# A nanobody against a Pasteurellaceae VOC family protein

An aspartate on a target helix, directly beside an isoleucine, set a negative charge next to a nonpolar surface at this site. The target was a VOC family protein from Pasteurellaceae, and the binder was a nanobody (VHH). All structures and binding effects here were computed, and would need experiments to confirm them.

Target sequence: MTNLTQAHPLFADQTALQLQFSGFERQILQLAQVIGFTLADLMIDHAAIRVNSAAQGRIWLEALLKCGRILSDNIVNGRPIYLLLLDQPLLLAGQAVSIVELPMPKKKHYPQEGWEHIEIVFPFLAKESPNEWLERVIRQFSLNKNRLLEVKVDEPKVKGERLCNISVAIRLINNTQNNACIKLHPHHIIDVVQSERQ

Starting nanobody: QLQLVESGGGLVQAGGSLRLSCTASGSVFYQGWFRQGPGKEREFVAYILVGSGFIYYADSVKGRFTISRDNAKNTLYLQMNSLKSEDTAVYYCAALDRRTGYPLVWGKGTRVTVSS

Backbone model:
């Protein structure tokens, strides 16, 4: 367990924000345990914030810009998805997480606002296709045999993106106390962003 | 199985310099440095994404430490300048094996002691 009393500039000494992040970390650790992840063996490349309103999105963006900078603001489905590189990393499950994703809202309403998911790099093997990668992820973690899990596969397409970053999103099925998500994808998000438009 | 071997630790006076090395036994996707001081939890120092060359530093070492890599030798370096007593720690190398993608592998560490 990380040091829950350690402040980060993003929280600006607000106890509520610190508690929200600690709660998210507990949700991720619970989910990881149900999946059978040893998070210390896995590389987290970023954490993501969900917002259901533009006002909340702006509040988060302003806070993040005080302690980081924008790496990317690509338009996806009619709104920006911000990626921010923090000046100081967040400590999450004993790992330094340097990147925060902040998608501005669309019509979908998310049941958990604020910190909502982490993404883990699980690289392609040599000459592995996206479908073979997907099958390996499912087999490696027995995802198809775990009745406590909901698993969703996405292959997002971003203008100018040159890398296939298929993803597997995992959450607890029908659990109102934990709506957090862990996603796996084959490329580090920095590498994806840098592959855009040579 | 990927293995990591650190070297270059030792005793140095405050204000001095040391260079740490971490040689990987095979191809890696990610390679980084962490450290654990006496009575403290392990903390991040710096990392590199090998493909893109992207480098990230912890604020506590930015401007004093420089990370670099010799790709032909699969060796990551940490040049540590302007050392402070707070830099006293065991320095660990970590890497993600490019061929297997799992798990993240750690070296045994190399001890750095900065005397006042």
């Amino acid at each position: 367990m990380t040091n829950l009393t350690q402040a980060h500039p993003l929280f600006a000494d607000q106890t509520a924000l610190q508690l929200q992040f600690s709660g998210f970390e507990r949700q991720i650790l619970q989910l990881a345990q149900v999946i059978g992840f040893t998070l210390a063996d896995l590389m987290i490349d970023h954490a993501a914030i969900r917002v259901n309103s533009a006002a909340q999105g702006r509040i988060w963006l302003e806070a993040l810009l005080k302690c980081g900078r924008i790496l990317s603001d690509n338009i996806v489905n009619g709104r920006p998805i911000y990626l921010l590189l923090l000046d100081q990393p967040l400590l999450l499950a004993g790992q330094a997480v340097s990147i925060v994703e902040l998608p501005m809202p669309k019509k979908k309403h998310y049941p958990q606002e604020g910190w909502e998911h982490i993404e883990i790099v699980f690289p392609f093997l040599a000459k592995e296709s996206p479908n073979e990668w997907l099958e390996r992820v499912i087999r490696q973690f027995s995802l198809n045999k775990n009745r406590l899990l909901e698993v969703k596969v996405d292959e997002p397409k971003v203008k100018g993106e040159r890398l296939c970053n298929i993803s597997v999103a995992i959450r607890l099925i029908n659990n109102t106390q934990n709506n957090a998500c862990i996603k796996l994808h084959p490329h580090h998000i920095i590498d994806v962003v840098q592959s855009e438009r040579q | 199985q990927l293995q990591l071997v650190e070297s270059g630790g030792g005793l140095v006076q405050a204000g001095g310099s040391l260079r740490l090395s971490c040689t990987a036994s095979g191809s890696v996707f990610y390679q980084g440095w962490f450290r654990q001081g006496p009575g403290k939890e392990r903390e991040f120092v710096a990392y590199i994404l090998v493909g893109s060359g992207f480098i990230y530093y912890a604020d506590s070492v930015k401007g004093r430490f420089t990370i670099s890599r010799d790709n032909a030798k699969n060796t990551l370096y940490l040049q540590m300048n302007s050392l402070k007593s707070e830099d006293t720690a065991v320095y660990y190398c970590a890497a993600l094996d490019r061929r297997t993608g799992y798990p993240l592998v750690w070296g045994k560490g190399t001890r750095v002691t900065v005397s006042s």

Numbering ran sequentially along each chain, not by an antibody scheme. Each design was compared with its parent, the best design up to that point.

## The CDR3 and CDR2 surfaces

The first design combined Y to S at position 56, T to D at position 100 and Y to N at position 102. In silico, its affinity fell far below the parent's. Y56 had lain against target L85 and S98 and hydrogen-bonded to the L86 backbone, while Y102 had met target D41, L42, F122 and F141. T100 had been peripheral. The variant could not be placed reliably, but losing both aromatic rings was a plausible cause.

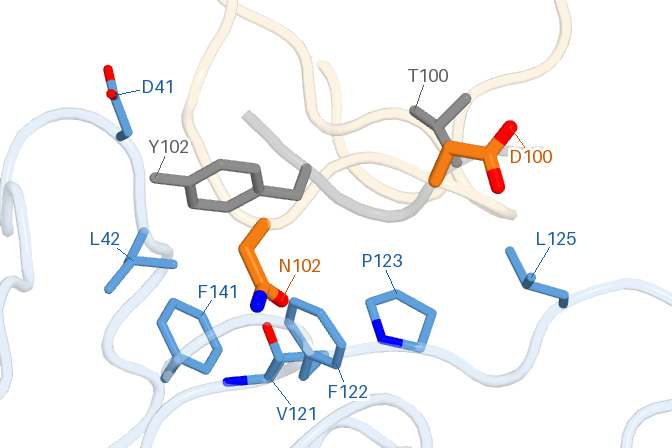
Y to N at position 102 and T to D at position 100, overlaid on the parent's pose, with old side chains gray, new ones orange and target residues, including D41 and F122, blue. Dashes in these pictures mark polar contacts in a single prediction; the text follows the consensus of the predictions, so the two can differ.

Predicted binding after R to S at position 98 and L to R at position 104 was reduced. R98 had only grazed target F124, whereas L104 had rested against target D41 and shared a backbone hydrogen bond with it. That made position 104 the likelier cause, though the new contacts were uncertain.

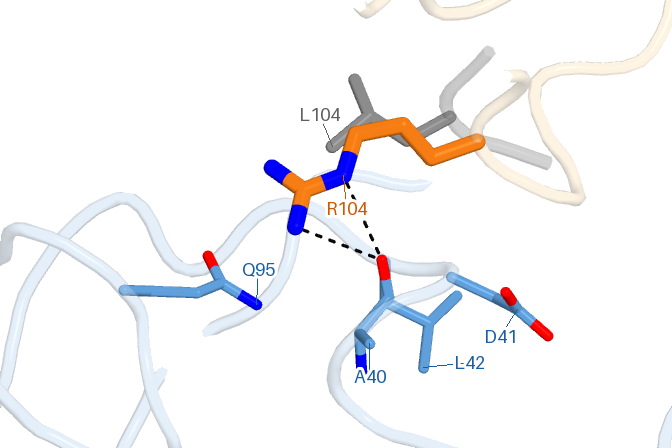
L to R at position 104, near target A40, D41 and L42.

Together, S to R at position 52, Y to F at position 102 and L to Q at position 104 were computed to be very unfavorable for binding. S52 had hydrogen-bonded to target D191, and the other residues had both contacted target D41. With both regions altered and no dependable pose, the loss could not be apportioned.

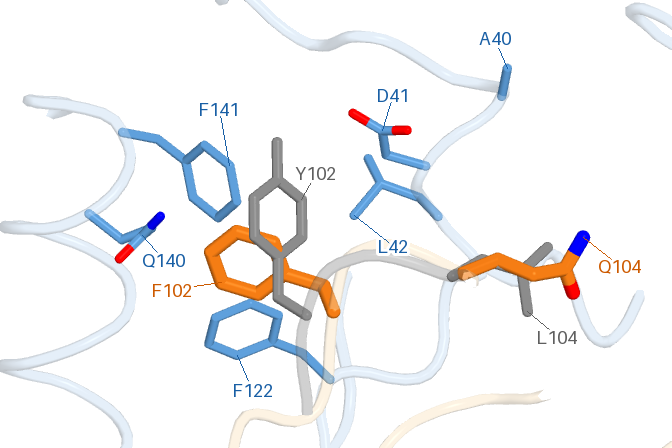
Y to F at position 102 and L to Q at position 104, overlaid near target D41, L42 and F122.

Predicted affinity with L to H at position 49 and G to V at position 101 was severely compromised. L49 had nestled against target H188 and I190, and G101 had skimmed target F122 and P123. No reliable pose emerged. Histidine may have been too polar, or valine may have strained the loop.

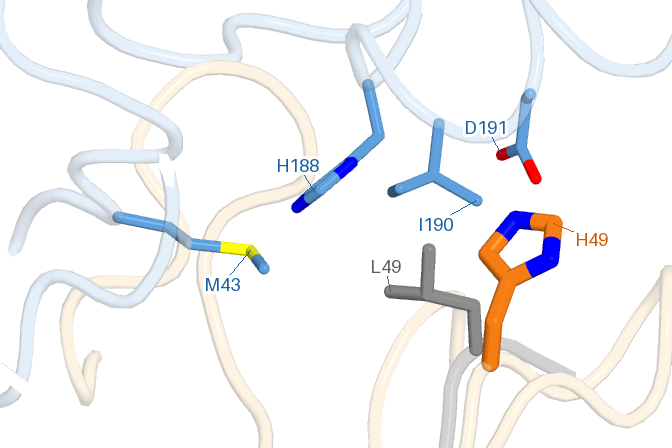
L to H at position 49, overlaid near target H188 and I190.

With L to R at position 104 alone, the modelled nanobody seemed to bind far less strongly than the parent. Arginine might have been expected to suit target D41, but it yielded no settled pose. Leucine's nonpolar packing perhaps supported the backbone pairing in a way that a long, charged side chain could not.

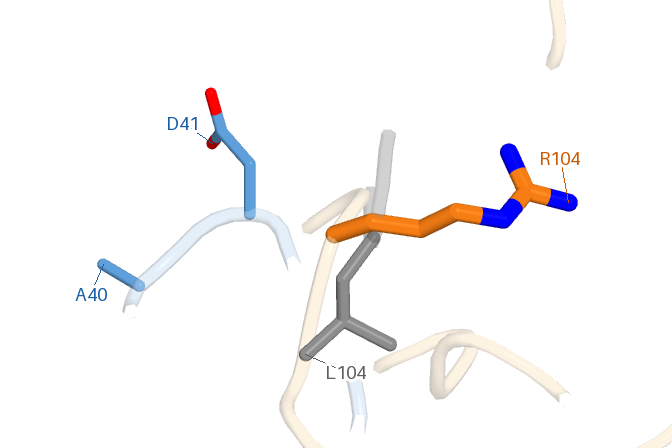
L to R at position 104, overlaid near target A40 and D41.

## Around target D191 and the L85 strand

S to L at position 52 was a heavy loser for predicted binding. Leucine lacked the hydroxyl that had bonded to target D191 and probably brought nonpolar bulk beside the carboxylate, although its placement was unresolved.

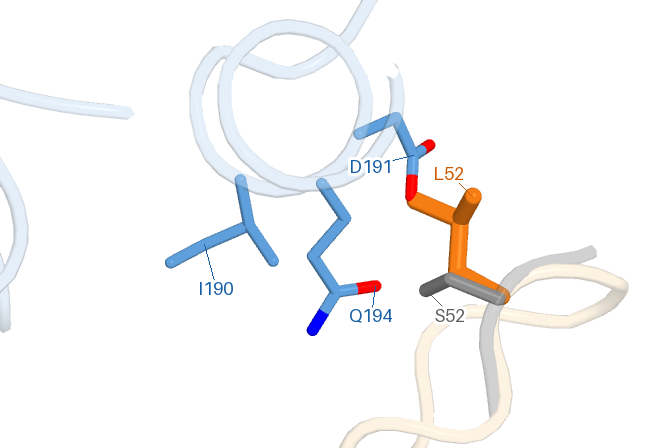
S to L at position 52, overlaid near target I190, D191 and Q194.

With Y to H at position 56, T to Y at position 100 and L to G at position 104, computed affinity declined steeply from the parent's. The new contacts could not be established. Histidine may have fallen short of the target L86 backbone, while glycine removed the side chain that had leaned on target D41.

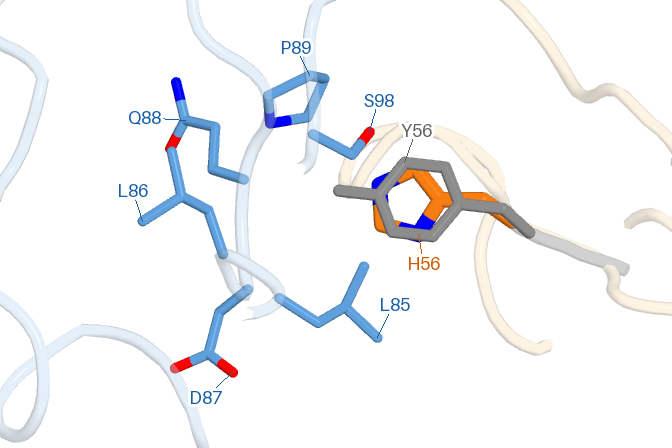
Y to H at position 56, near target L85, L86 and S98.

Binding after S to N at position 52 was, by prediction, greatly reduced. Asparagine could in principle have donated a hydrogen bond to target D191, yet it gave no trustworthy pose. Taken with the leucine result, this suggested that serine's small size mattered and that polarity alone was insufficient.

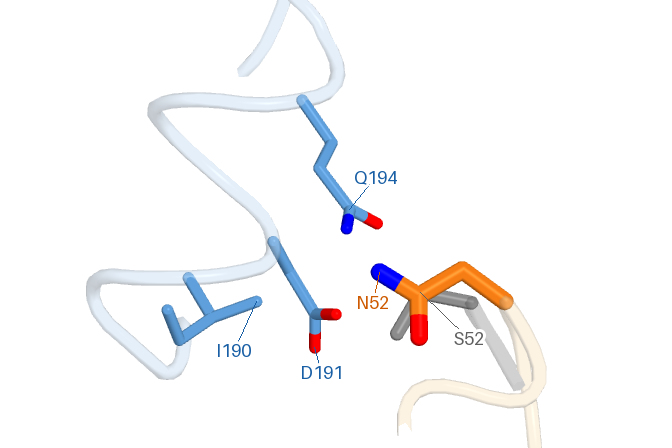
S to N at position 52, overlaid near target I190, D191 and Q194.

G to R at position 51 was predicted to be favorable for binding, and this design became the parent. Glycine had made no lasting contact, whereas arginine reached target L163 and D191. Its long chain and positive charge plausibly suited that pairing of leucine and aspartate. Elsewhere, binder K62 gained a hydrogen bond to the target D87 backbone.

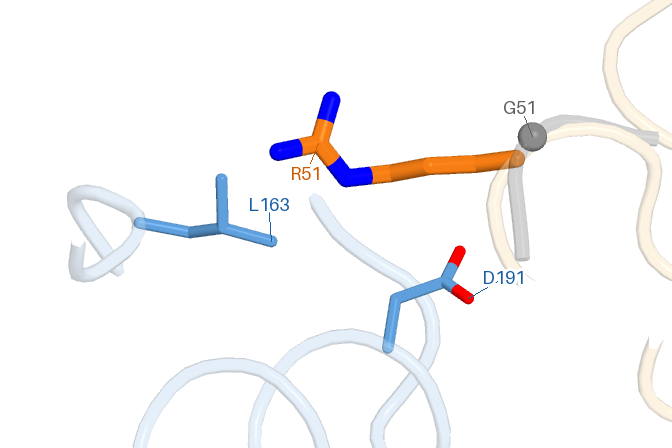
G to R at position 51, near target L163 and D191.

Modelled affinity was badly compromised by F to L at position 54, Y to F at position 56 and Y to F at position 102. F54 had spanned target L85 and I190, Y56 had bonded to the target L86 backbone, and Y102 had sat among target residues including F122 and Q140. The missing ring or either missing hydroxyl could have mattered, and there was no credible pose to distinguish them.

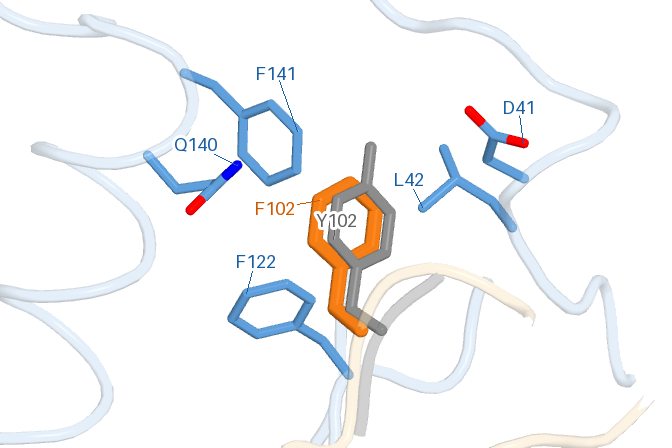
Y to F at position 102, near target L42, F122 and Q140.

## The target's V121 to P123 stretch and its flanks

The design with F to Y at position 29 and R to A at position 98 appeared, in the model, to bind more strongly than the parent, and replaced it. Y29 kept the ring's contacts with target V121 and H188 and added hydrogen bonds to the H188 backbone and to D191. A98 gave up only a glancing contact with target F124. The new bonds offered an explanation, but neither substitution was tested alone.

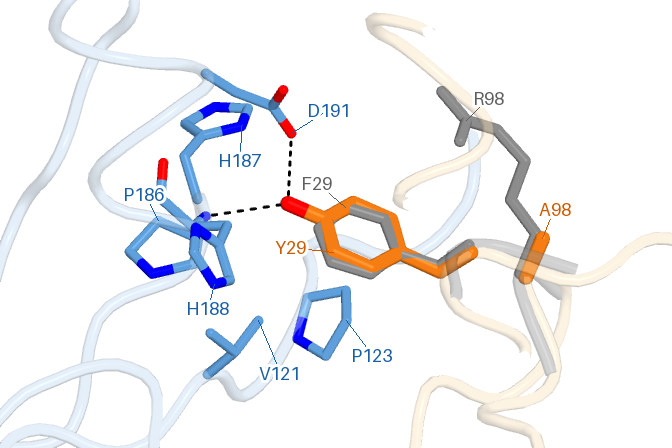
F to Y at position 29 and R to A at position 98, with target V121, H188 and D191.

The pairing of F to V at position 54 and Y to T at position 56 lost heavily in predicted binding. V54 still touched target I190 but no longer reached L85. T56 only brushed target S98, giving up tyrosine's contacts with L85, L86 and P89 and its bond to the L86 backbone. Binder Y47 also lost its hydrogen bond to target S98. The branched side chains were apparently too short to cover this surface.

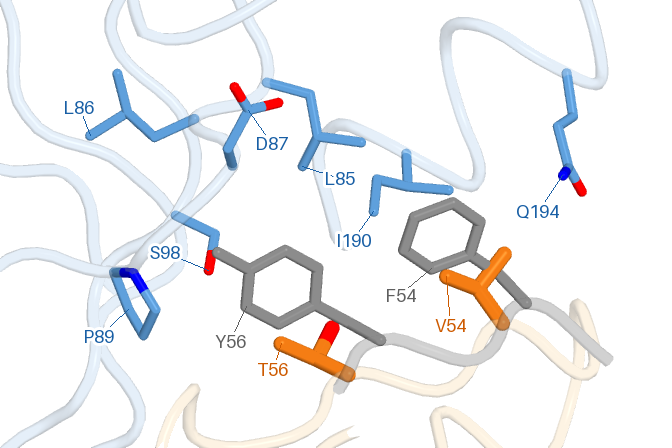
Y to T at position 56 and F to V at position 54, near target L85, S98 and I190.

In silico, G to Y at position 101 lowered affinity sharply relative to the parent. Glycine had lightly touched target F122, P123 and L125, and the variant's position was uncertain. As with the earlier valine, a side chain may have crowded the target or disfavored the loop's shape.

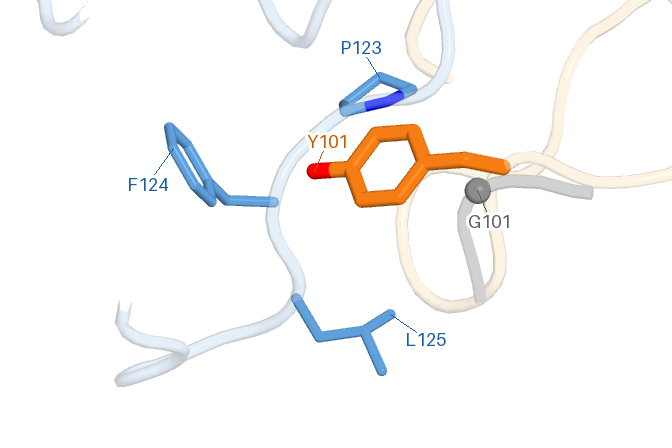
G to Y at position 101, near target P123, F124 and L125.

Predicted binding after Y to L at position 29, R to T at position 99 and P to H at position 103 was improved, and all three were carried forward. L29 settled against target P123, abandoning tyrosine's contacts and hydrogen bonds. T99 stayed marginal at target L125, and H103 touched target D41 as proline had. Binder Y102 lost contact with target D41 but gained a hydrogen bond to Q140, while binder L104 picked up target L42. These shifts may have outweighed the losses, but no single substitution could be credited.

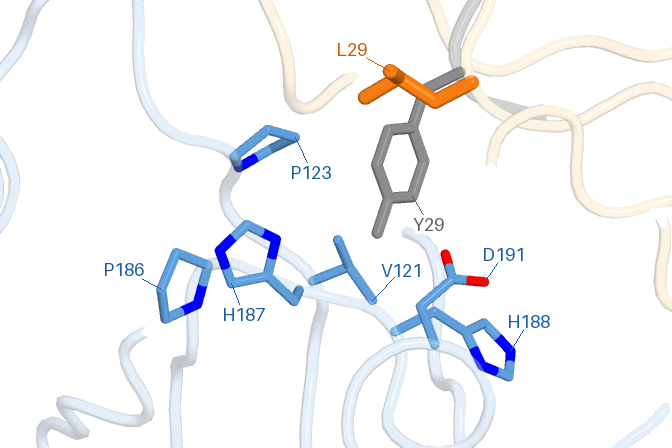
Y to L at position 29, near target V121, P123 and H188.

R to G at position 51, Y to T at position 102 and H to P at position 103 were jointly very unfavorable for computed binding. G51 lost target L163 and D191. T102 only skirted target D41 and L42, losing F122 and Q140, and binder L104 also lost target L42. P103 kept target D41, and binder Y56 gained packing against target L86, apparently too little to compensate.

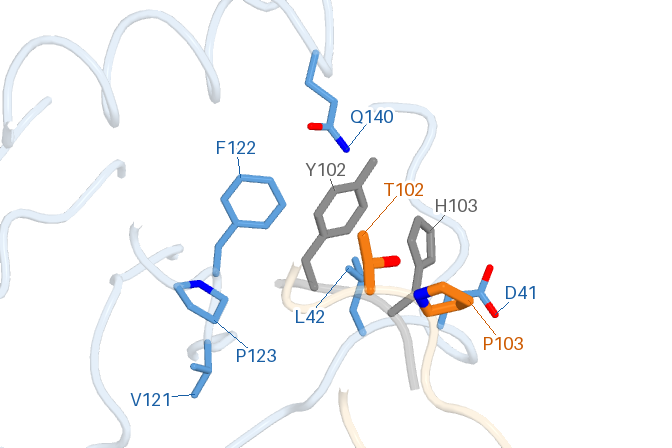
Y to T at position 102 and H to P at position 103, near target D41, L42 and Q140.

Expected affinity with S to F at position 52, G to V at position 101 and L to P at position 104 was deeply compromised. The complex could not be modelled with confidence, but each substitution was suspect. Phenylalanine lacked the hydroxyl for target D191, valine added bulk near target P123, and proline had no backbone NH to offer target D41.

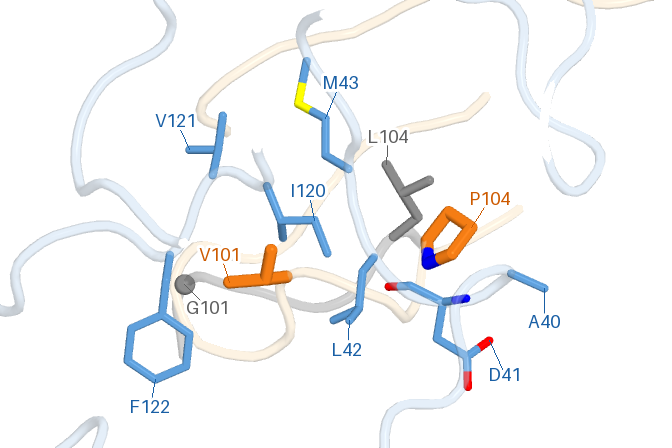
L to P at position 104 and G to V at position 101, overlaid near target D41, L42 and M43.

## The whole interface

The best design carried F to L at position 29, G to R at position 51, R to A at position 98, R to T at position 99 and P to H at position 103. Its predicted binding was far better than the starting nanobody's, and its interface was modelled with confidence.

Final nanobody: QLQLVESGGGLVQAGGSLRLSCTASGSVLYQGWFRQGPGKEREFVAYILVRSGFIYYADSVKGRFTISRDNAKNTLYLQMNSLKSEDTAVYYCAALDATTGYHLVWGKGTRVTVSS

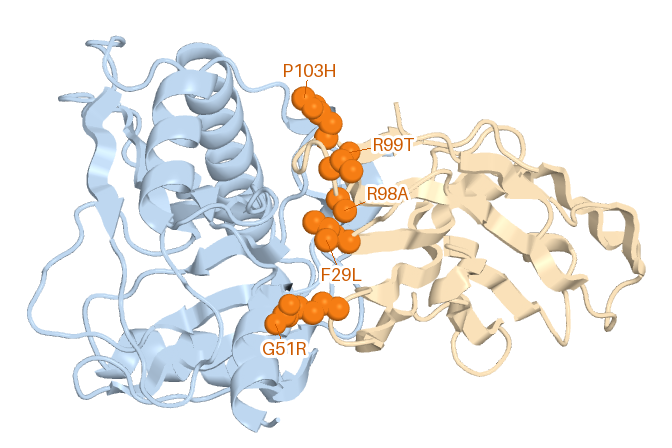
The final complex, with the target pale blue, the binder pale orange and side chains that differ from the start as orange spheres.

The predictions favored aromatic side chains on both flanks: F54 across target L85 and I190, Y56 along the target L85 strand with a bond to the L86 backbone, and Y102 against target L42, F122 and Q140. Near target D191, they favored a small hydrogen-bond donor, S52, beside a long cationic residue, R51. Nonpolar packing came from L49 against target H188 and I190, and from L104, which covered target L42 and M43 while pairing with the D41 backbone.

Positions 29, 98, 99 and 103 accepted change, at least in combination. The predictions argued against enlarging S52 or G101, putting arginine at position 104, or shrinking the aromatics at positions 54, 56 and 102, although those rings were only ever changed alongside other substitutions.